# Fitting a nanobody to a DUF4440 domain-containing protein

This site on a DUF4440 domain-containing protein from Actinomycetes mixes nonpolar side chains with exposed backbone and charged groups, spread over loops, strands and a helix. A binder has to cover the greasy surfaces while leaving polar atoms with a partner or access to water.

Target sequence: MTEQIYALWQRMEQGWALGDGAAFASVFAEDVDFVTVRGEELFGRRAVAAGHSQLFAGPYRDTKLTAEISLIRPLNSEISVVHVTSSIAPAGISTHAQAVVVRREGGWEIAAFHNMIPKGKS

Starting nanobody: EVQLVESGGGLVQAGGSLRLSCAASGRTDSTALIGWFRQAPGKERTFVARIMLATDSTYYADSVKGRFTISRDNAKNTVYLQMNSLKPEDTAIYYCAAFDAGVSGLASAYWGQGTQVTVSS

Modelled complex:
């Protein structure tokens, strides 16, 4: 369980490094609820993939995402809450996310993802 | 909230040069990069160049490499786009945009109002 949950963020990091929006978004549920640092709500893996493909086409090309999980809290055997701090080199700004991960037939995936920029902490 | 104001557009003959400015104001402490985009008549907005504010790392669209240079003046919160060897196909409205870390698309950026660049033959 924990190893499979860490693997979701490793795949996310790999998709980011490749500049591949579909690969980046593959860790999310098809019907993911994704909230950006701006409070914008995206529904669905396709929307997450499309938005990140736009970013990888220029603004965030040649950048590296590094994620560090600080909490995995099981709610039951199939659902966990995850806290993660992510950094984008060379941006120098960190984000914090709360995610809900769920076990599906094909493995674990991120069903909800709520991102933020912590005030006074990087 | 970040406010962006572009300036420096105008009419120029092919082969000429222009320097665009993007003045940022408001809270920029979460801004990771400033980028330039352009929109030709009847076409979609396309990426031109970006600069990372922490490191001055740059990236350019292939169509402008070697002709355009993005730079900034940290003291003035201003990003510049020096455009040399201008071609008629560079005619467009040029927009600057500020991207926070953790945005998930172009719609999440703060956008300026745009400045018109017209390159005549």
């Amino acid at each position: 369980m924990t190893e499979q949950i860490y693997a979701l963020w490793q795949r996310m990091e790999q998709g980011w490094a490749l500049g591949d929006g579909a690969a980046f978004a593959s860790v999310f549920a098809e019907d993911v609820d994704f909230v950006t640092v701006r409070g914008e709500e995206l529904f669905g893996r396709r929307a997450v993939a499309a938005g990140h493909s736009q970013l990888f086409a220029g603004p965030y090309r040649d950048t590296k995402l590094t994620a560090e999980i600080s909490l995995i809290r099981p709610l039951n055997s199939e659902i966990s809450v995850v806290h993660v701090t992510s950094s984008i080199a060379p941006a120098g700004i960190s984000t914090h996310a709360q995610a809900v991960v769920v076990r599906r037939e094909g493995g674990w995936e991120i069903a909800a993802f709520h991102n933020m920029i912590p005030k006074g902490k990087s | 909230e970040v406010q962006l104001v572009e300036s420096g557009g105008g009419l120029v003959q092919a082969g000429g040069s222009l320097r665009l400015s993007c003045a940022a104001s408001g809270r920029t402490d979460s801004t990771a990069l400033i980028g330039w985009f352009r929109q030709a008549p009847g076409k979609e907005r396309t990426f031109v160049a970006r600069i990372m504010l922490a490191t001055d790392s740059t990236y350019y669209a292939d169509s402008v490499k070697g002709r355009f240079t993005i730079s900034r003046d940290n003291a003035k919160n201003t990003v510049y786009l020096q455009m040399n060897s201008l071609k008629p196909e560079d005619t467009a409205i040029y927009y600057c945009a500020a991207f926070d870390a953790g945005v998930s698309g172009l719609a999440s950026a703060y956008w300026g109002q745009g400045t018109q660049v017209t390159v005549s033959s």

Structures and outcomes alike are computational: a prediction, not an assay, decides how each design fares. Each design is compared with the parent sequence, the best so far, and its edits carry forward only if it comes out ahead. Edits always refer to the binder, which is numbered sequentially rather than by an antibody scheme.

## The target helix and the loop after it

The first design pairs V103G with G105S in CDR3. Binder Val103 rests against target Leu55, while Gly105 only grazes the same helix. The prediction puts it level with the parent sequence. The new Ser105 meets target Gly51, but the Leu55 contact fades and binder Ser108 loses its hydrogen bond to target Glu40. Gains and losses may cancel.

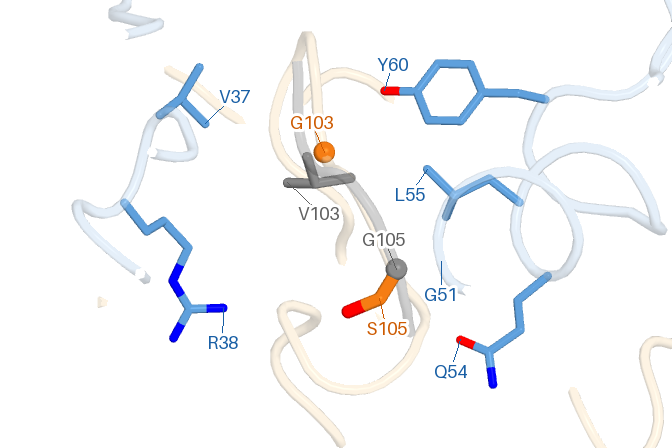
V103G and G105S near target Gly51, Gln54 and Leu55, with old side chains gray, new ones orange and target residues blue. Each close-up shows one of several predicted models, with close polar atoms joined by dashes; the description keeps to bonds found in a majority of the models.

R50F replaces a CDR2 arginine that lies against target Pro59 and hydrogen-bonds to the backbone of Pro59 and Arg61. This design comes out far behind, and the prediction cannot place the binder reliably. A phenyl ring cannot donate those hydrogen bonds, so their loss is a likely cause.

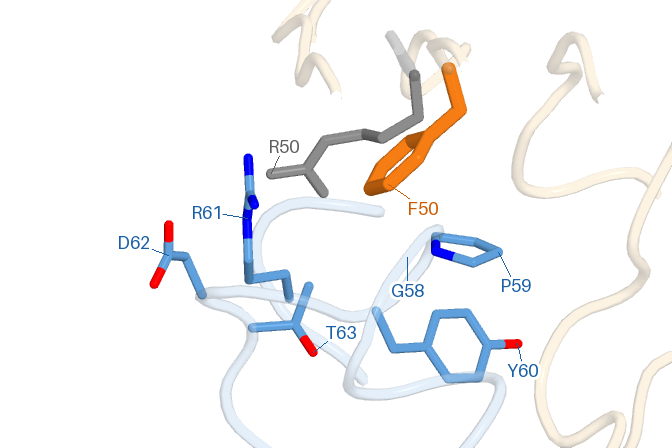
R50F beside target Pro59, Tyr60 and Arg61.

Y59F and F99N change two binder aromatics: Tyr59, which touches target Gly58 and Arg61, and Phe99, which covers target Leu55 and Pro59. The pair falls far behind in the prediction. Phe59 still meets the target loop, at Arg61 and Asp62, whereas Asn99 hardly reaches it. Lost nonpolar cover at position 99 is a plausible cause, though the missing tyrosine hydroxyl may also matter.

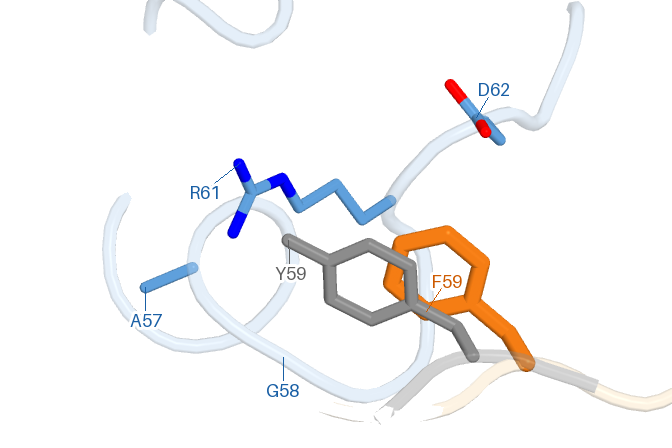
Y59F beside target Gly58, Arg61 and Asp62.

## Around target Ala91 and the neighboring strands

M52I alters a CDR2 residue touching target Ala91, and D100E a CDR3 residue whose backbone hydrogen-bonds to target Tyr60. The design comes out ahead in the prediction and becomes the parent sequence. Ile52 contacts both Pro90 and Ala91 of the target, Glu100 keeps the backbone bond and reaches target Ile117, and binder Ala54 settles against Ala91. Broader packing probably helps, but neither edit can be credited alone.

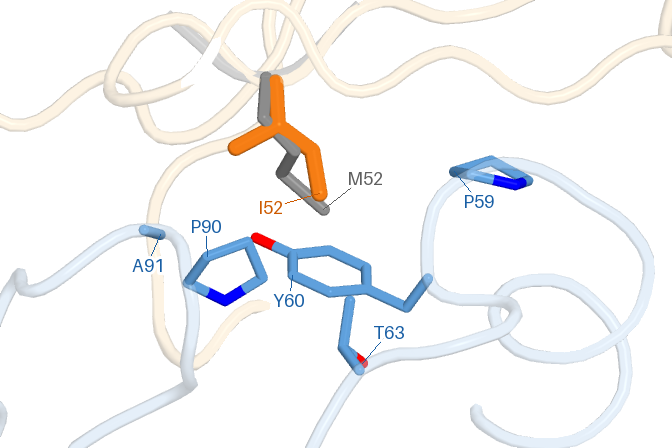
M52I beside target Pro90 and Ala91.

I52F enlarges the residue on target Pro90 and Ala91, while S104G trims a serine that shares a backbone hydrogen bond with target His52. The predicted standing is about unchanged. Phe52 reaches target Tyr60, Thr63 and Ala91, but Gly104 makes only glancing contacts and binder Glu100 loses its bond to target Tyr60. The interface seems to trade one set of contacts for another.

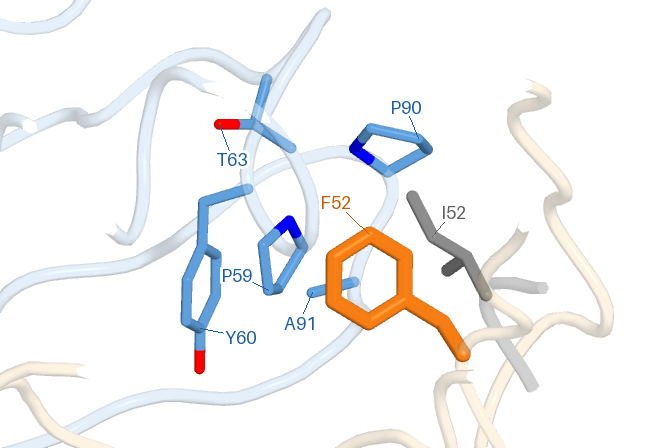
I52F among target Tyr60, Thr63, Pro90 and Ala91.

T31I changes a CDR1 residue that brushes target Ile93, and S104H replaces the serine bonded to target His52. Together they come out behind. Ile31 stays peripheral, while His104 presses against target Phe34, Thr36 and His52 and hydrogen-bonds to His52 and Asn115. These added contacts do not explain the setback, although burying a polar ring could carry a cost.

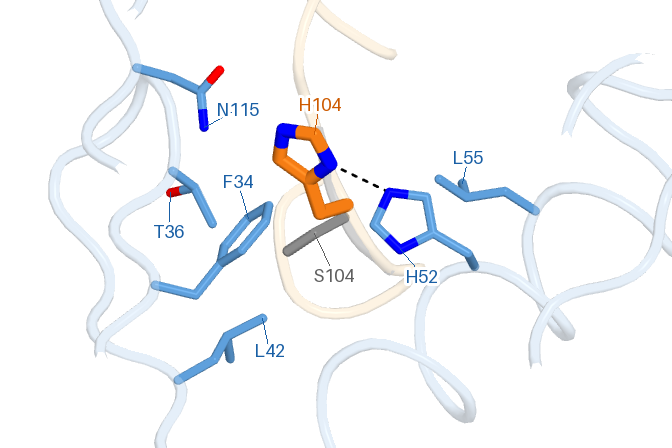
S104H among target Phe34, Thr36, His52 and Asn115.

A32F and A54Y put aromatic rings on two binder alanines. Ala32 skims target Tyr60, Ala91 and Ile93, and Ala54 sits against Ala91. The design lands far behind, with no dependable predicted arrangement of the complex. One or both rings may be too bulky for the space beside this loop.

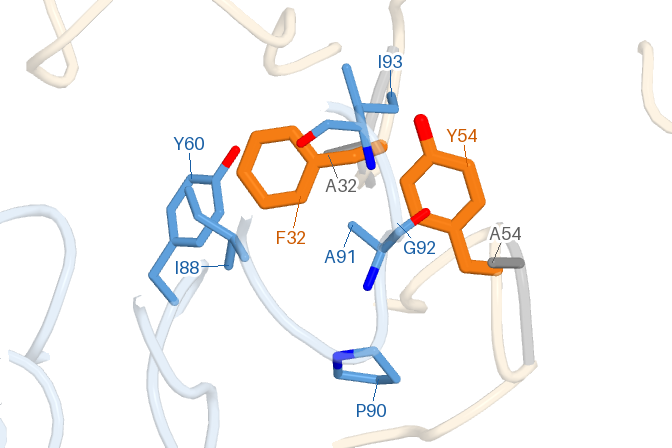
A32F and A54Y, laid onto the parent sequence's pose, near target Tyr60, Pro90, Ala91 and Ile93.

A101P edits a CDR3 alanine in contact with target Ile93. It comes out ahead in the prediction and joins the parent sequence. Pro101 spans target Ile93, Thr95 and Ile117. Nearby, binder Gly102 gains a backbone hydrogen bond with target Val37, and binder Ser104 meets target Leu42. The proline ring probably fills a largely nonpolar patch while holding CDR3 in a suitable shape.

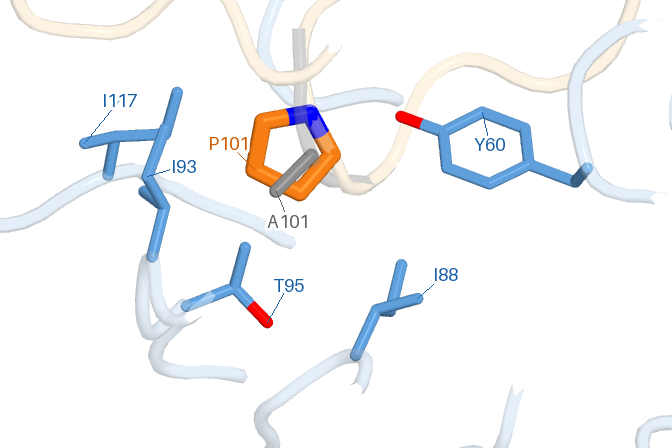
A101P beside target Ile93, Thr95 and Ile117.

## From target Arg61 across to Phe34

Y59A removes the binder ring that lies along target Gly58 and Arg61. The prediction places it behind the parent sequence. Ala59 scarcely reaches Arg61, and although other binder residues pick up contacts with that loop, the bond from Gly102 to target Val37 disappears. A large side chain seems useful for covering this edge of the site.

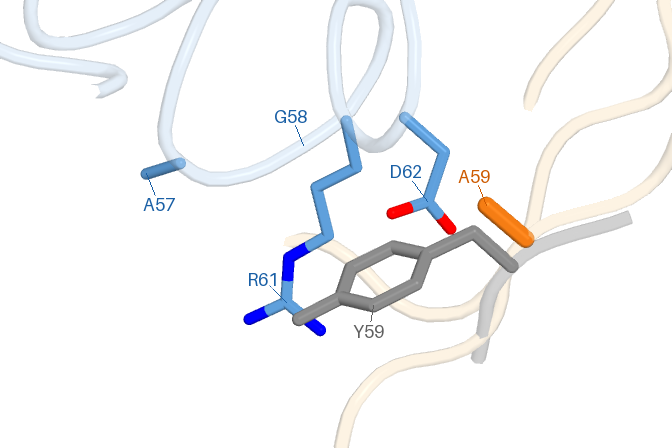
Y59A beside target Gly58 and Arg61.

S104A and G105S change CDR3 neighbors, the first touching target Leu42 and the second lying loosely along the helix. This design finishes level. Ala104 contacts target Phe34 and Ser105 adds little, while binder Gly102 and Leu106 lose their backbone bonds to target Val37 and Gln54. Those losses may offset any gain in packing.

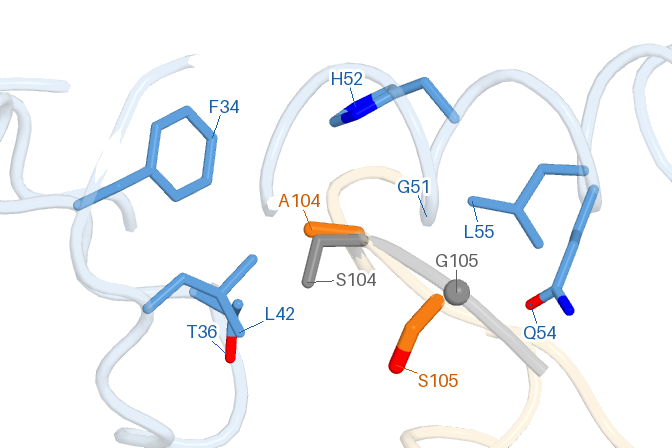
S104A and G105S near target Phe34, Leu42, Gly51 and Gln54.

S104A is next paired with S30N, at a CDR1 serine that touches target Ile117; Ser104 again starts against target Leu42. The combination comes out ahead, and both edits carry forward. Asn30 keeps the Ile117 contact, Ala104 meets both Phe34 and Leu42 of the target, and the bonds to Val37 and Gln54 survive. A methyl group plausibly suits these nonpolar neighbors, but its effect is not separated from that of S30N.

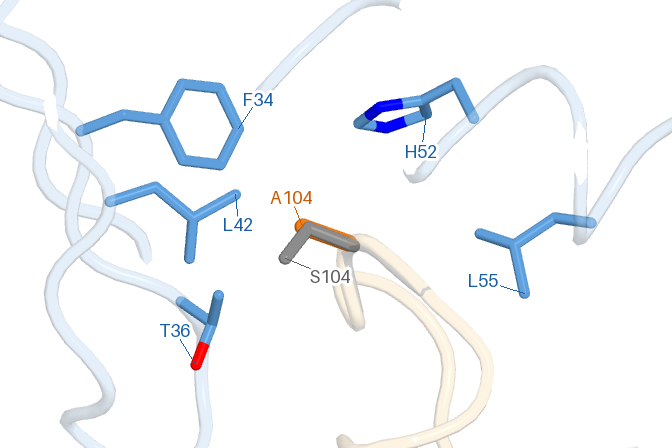
S104A beside target Phe34 and Leu42.

## CDR3 between the helix and target Arg38

L106Y replaces a leucine that touches target Gln54 and bonds to it through the backbone. Its companion, S108P, replaces a serine with a backbone bond to target Arg38 and a side-chain bond to Glu40. The design trails far behind in the prediction. Tyr106 shifts to target Leu55, Pro108 keeps only the Arg38 bond, and binder Gly102 loses its bond to target Val37. Proline removes a hydroxyl and restricts the backbone, which may force CDR3 into a poorer fit.

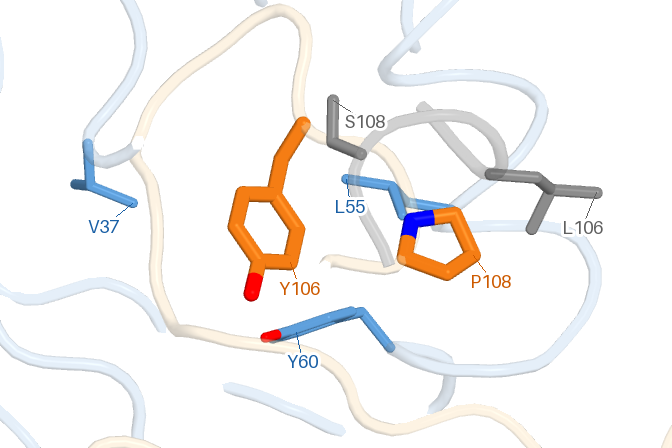
L106Y and S108P, with the old binder laid onto the new pose, near target Val37, Leu55 and Tyr60.

T55I changes a CDR2 contact with target Pro90, and G105K adds a long, charged side chain where glycine skirts the helix. This pair comes out behind. Ile55 still meets Pro90, while Lys105 takes over target Leu42 from binder Ala104, and CDR3 backbone bonds to target Tyr60 and Val37 are lost. The lysine may crowd the loop, though T55I could contribute.

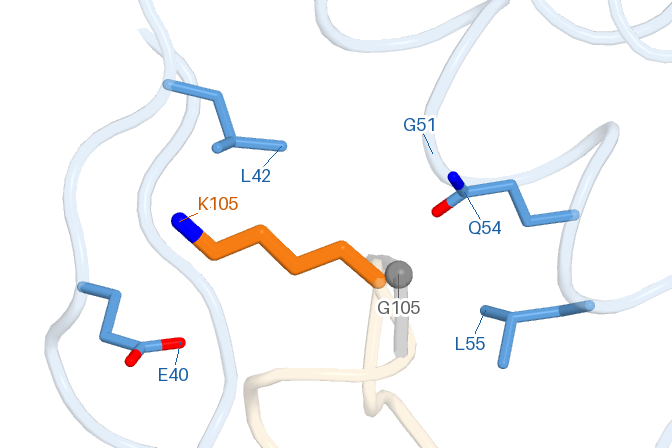
G105K near target Glu40, Leu42 and Gly51.

L33V shortens a CDR1 leucine lying on target Pro59 and Tyr60, and G102W replaces the glycine bonded to target Val37. In the prediction the design drops behind. Trp102 reaches deep among target residues including Trp16, Phe24 and Leu65, and hydrogen-bonds to His52. However, the Val37 bond goes, Val33 loses target Tyr60, and binder Glu100 and Pro101 give up some packing. Filling the pocket apparently fails to repay the combined disruption.

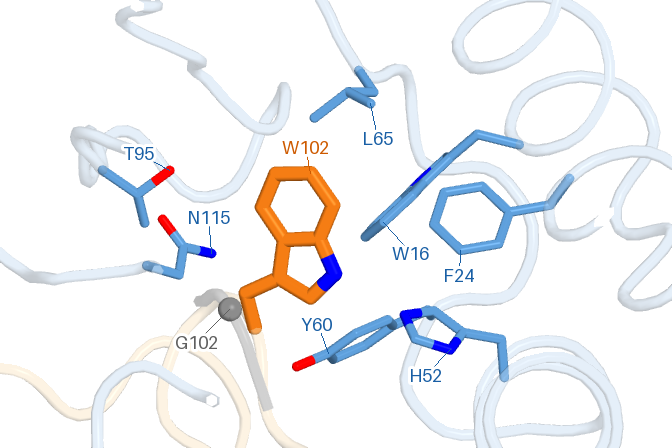
G102W among target Trp16, Phe24, His52 and Leu65.

L106Y alone revisits the leucine beside target Gln54. It comes out level with the parent sequence. Tyr106 keeps the backbone bond, adds a hydrogen bond to the Gln54 backbone and touches target Pro59, without evident benefit. Since tyrosine is tolerated, the large setback of the L106Y and S108P pair points to the proline, either alone or in combination.

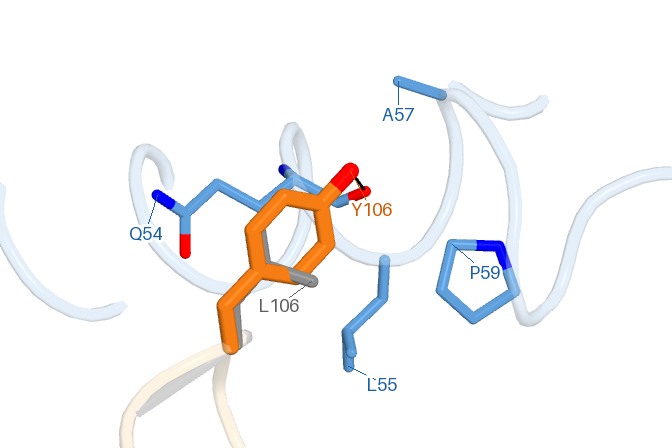
L106Y beside target Gln54 and Pro59.

## The flanks of the interface

A32M lengthens the alanine that skims target Tyr60, Ala91 and Ile93, while Y59W enlarges the ring on target Gly58 and Arg61. The design is neither ahead nor behind. Met32 contacts target Tyr60, Ile88 and Ala91, and Trp59 lies on target Arg61 and Asp62. A flexible chain and another aromatic ring both seem to fit, but the added bulk brings no predicted advantage.

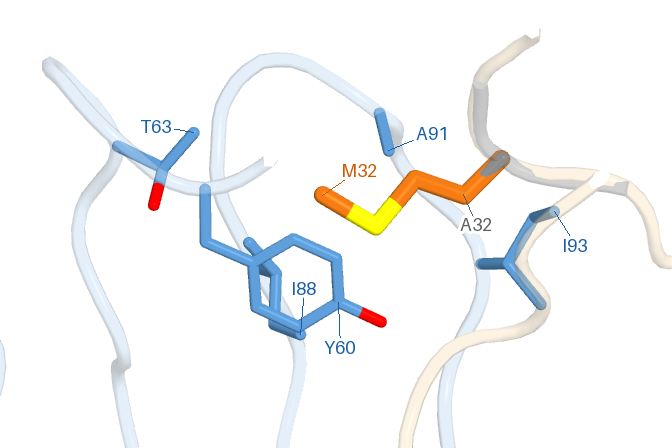
A32M among target Tyr60, Ile88 and Ala91.

V103A trims the valine on target Leu55, and S108G strips the serine bonded to target Arg38 and Glu40. The prediction shows little change. Ala103 is only loosely in contact, Gly108 retains the backbone bond to Arg38, and the bonds to target Glu40 and Val37 disappear. Both side chains appear dispensable, though the contacts do not explain why these losses cost so little.

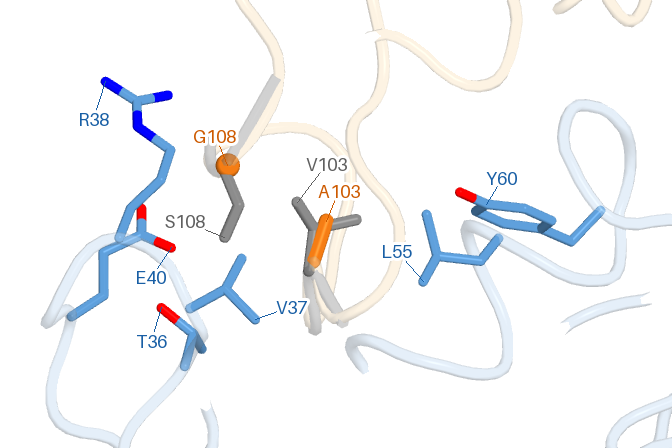
V103A and S108G near target Val37, Arg38, Glu40 and Leu55.

## The whole interface

The best design carries S30N, M52I, D100E, A101P and S104A. It comes out far ahead of the starting nanobody, with a confidently predicted interface.

Its sequence: EVQLVESGGGLVQAGGSLRLSCAASGRTDNTALIGWFRQAPGKERTFVARIILATDSTYYADSVKGRFTISRDNAKNTVYLQMNSLKPEDTAIYYCAAFEPGVAGLASAYWGQGTQVTVSS

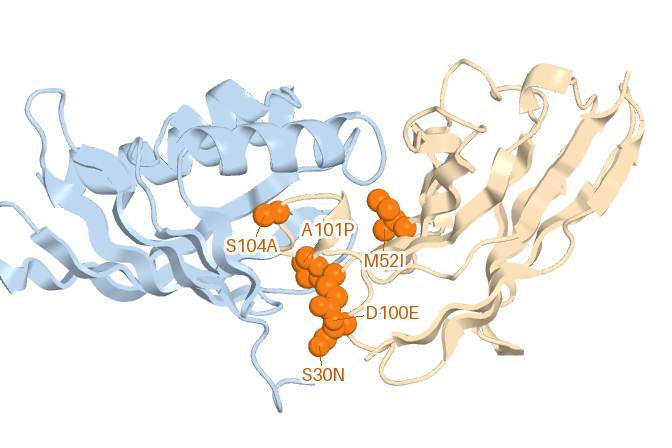
The final complex, with the target pale blue, the binder pale orange and side chains that differ from the start as orange spheres.

The predictions favor a binder that surrounds target Pro59 with nonpolar side chains, here Leu33, Phe37, Phe47 and Phe99, while Arg50 hydrogen-bonds to the target loop's backbone. An aromatic residue at binder position 59 covers the neighboring target Arg61. Single edits support the roles of Arg50 and Tyr59; the others rest on paired edits or modelled contacts.

Around that center, the predictions favor modest edits that extend existing packing. The clearest is binder Pro101 against target Ile93, Thr95 and Ile117. Binder Ile52 by target Pro90 and Ala91, Glu100 and Asn30 by target Ile117, and Ala104 by target Phe34 and Leu42 are favored as members of pairs. Binder position 103 tolerates smaller residues, and 106 accepts leucine or tyrosine.

The predictions argue against phenylalanine at binder position 50, alanine at 59 and aromatic rings at 32 and 54 together. With less certainty, because each comes with another edit, they also disfavor asparagine at 99, proline at 108 and large side chains at 102, 104 or 105. Extra contacts alone are a poor guide: the favored binder keeps the middle of CDR3 small and preserves its hold on the target's Pro59 loop.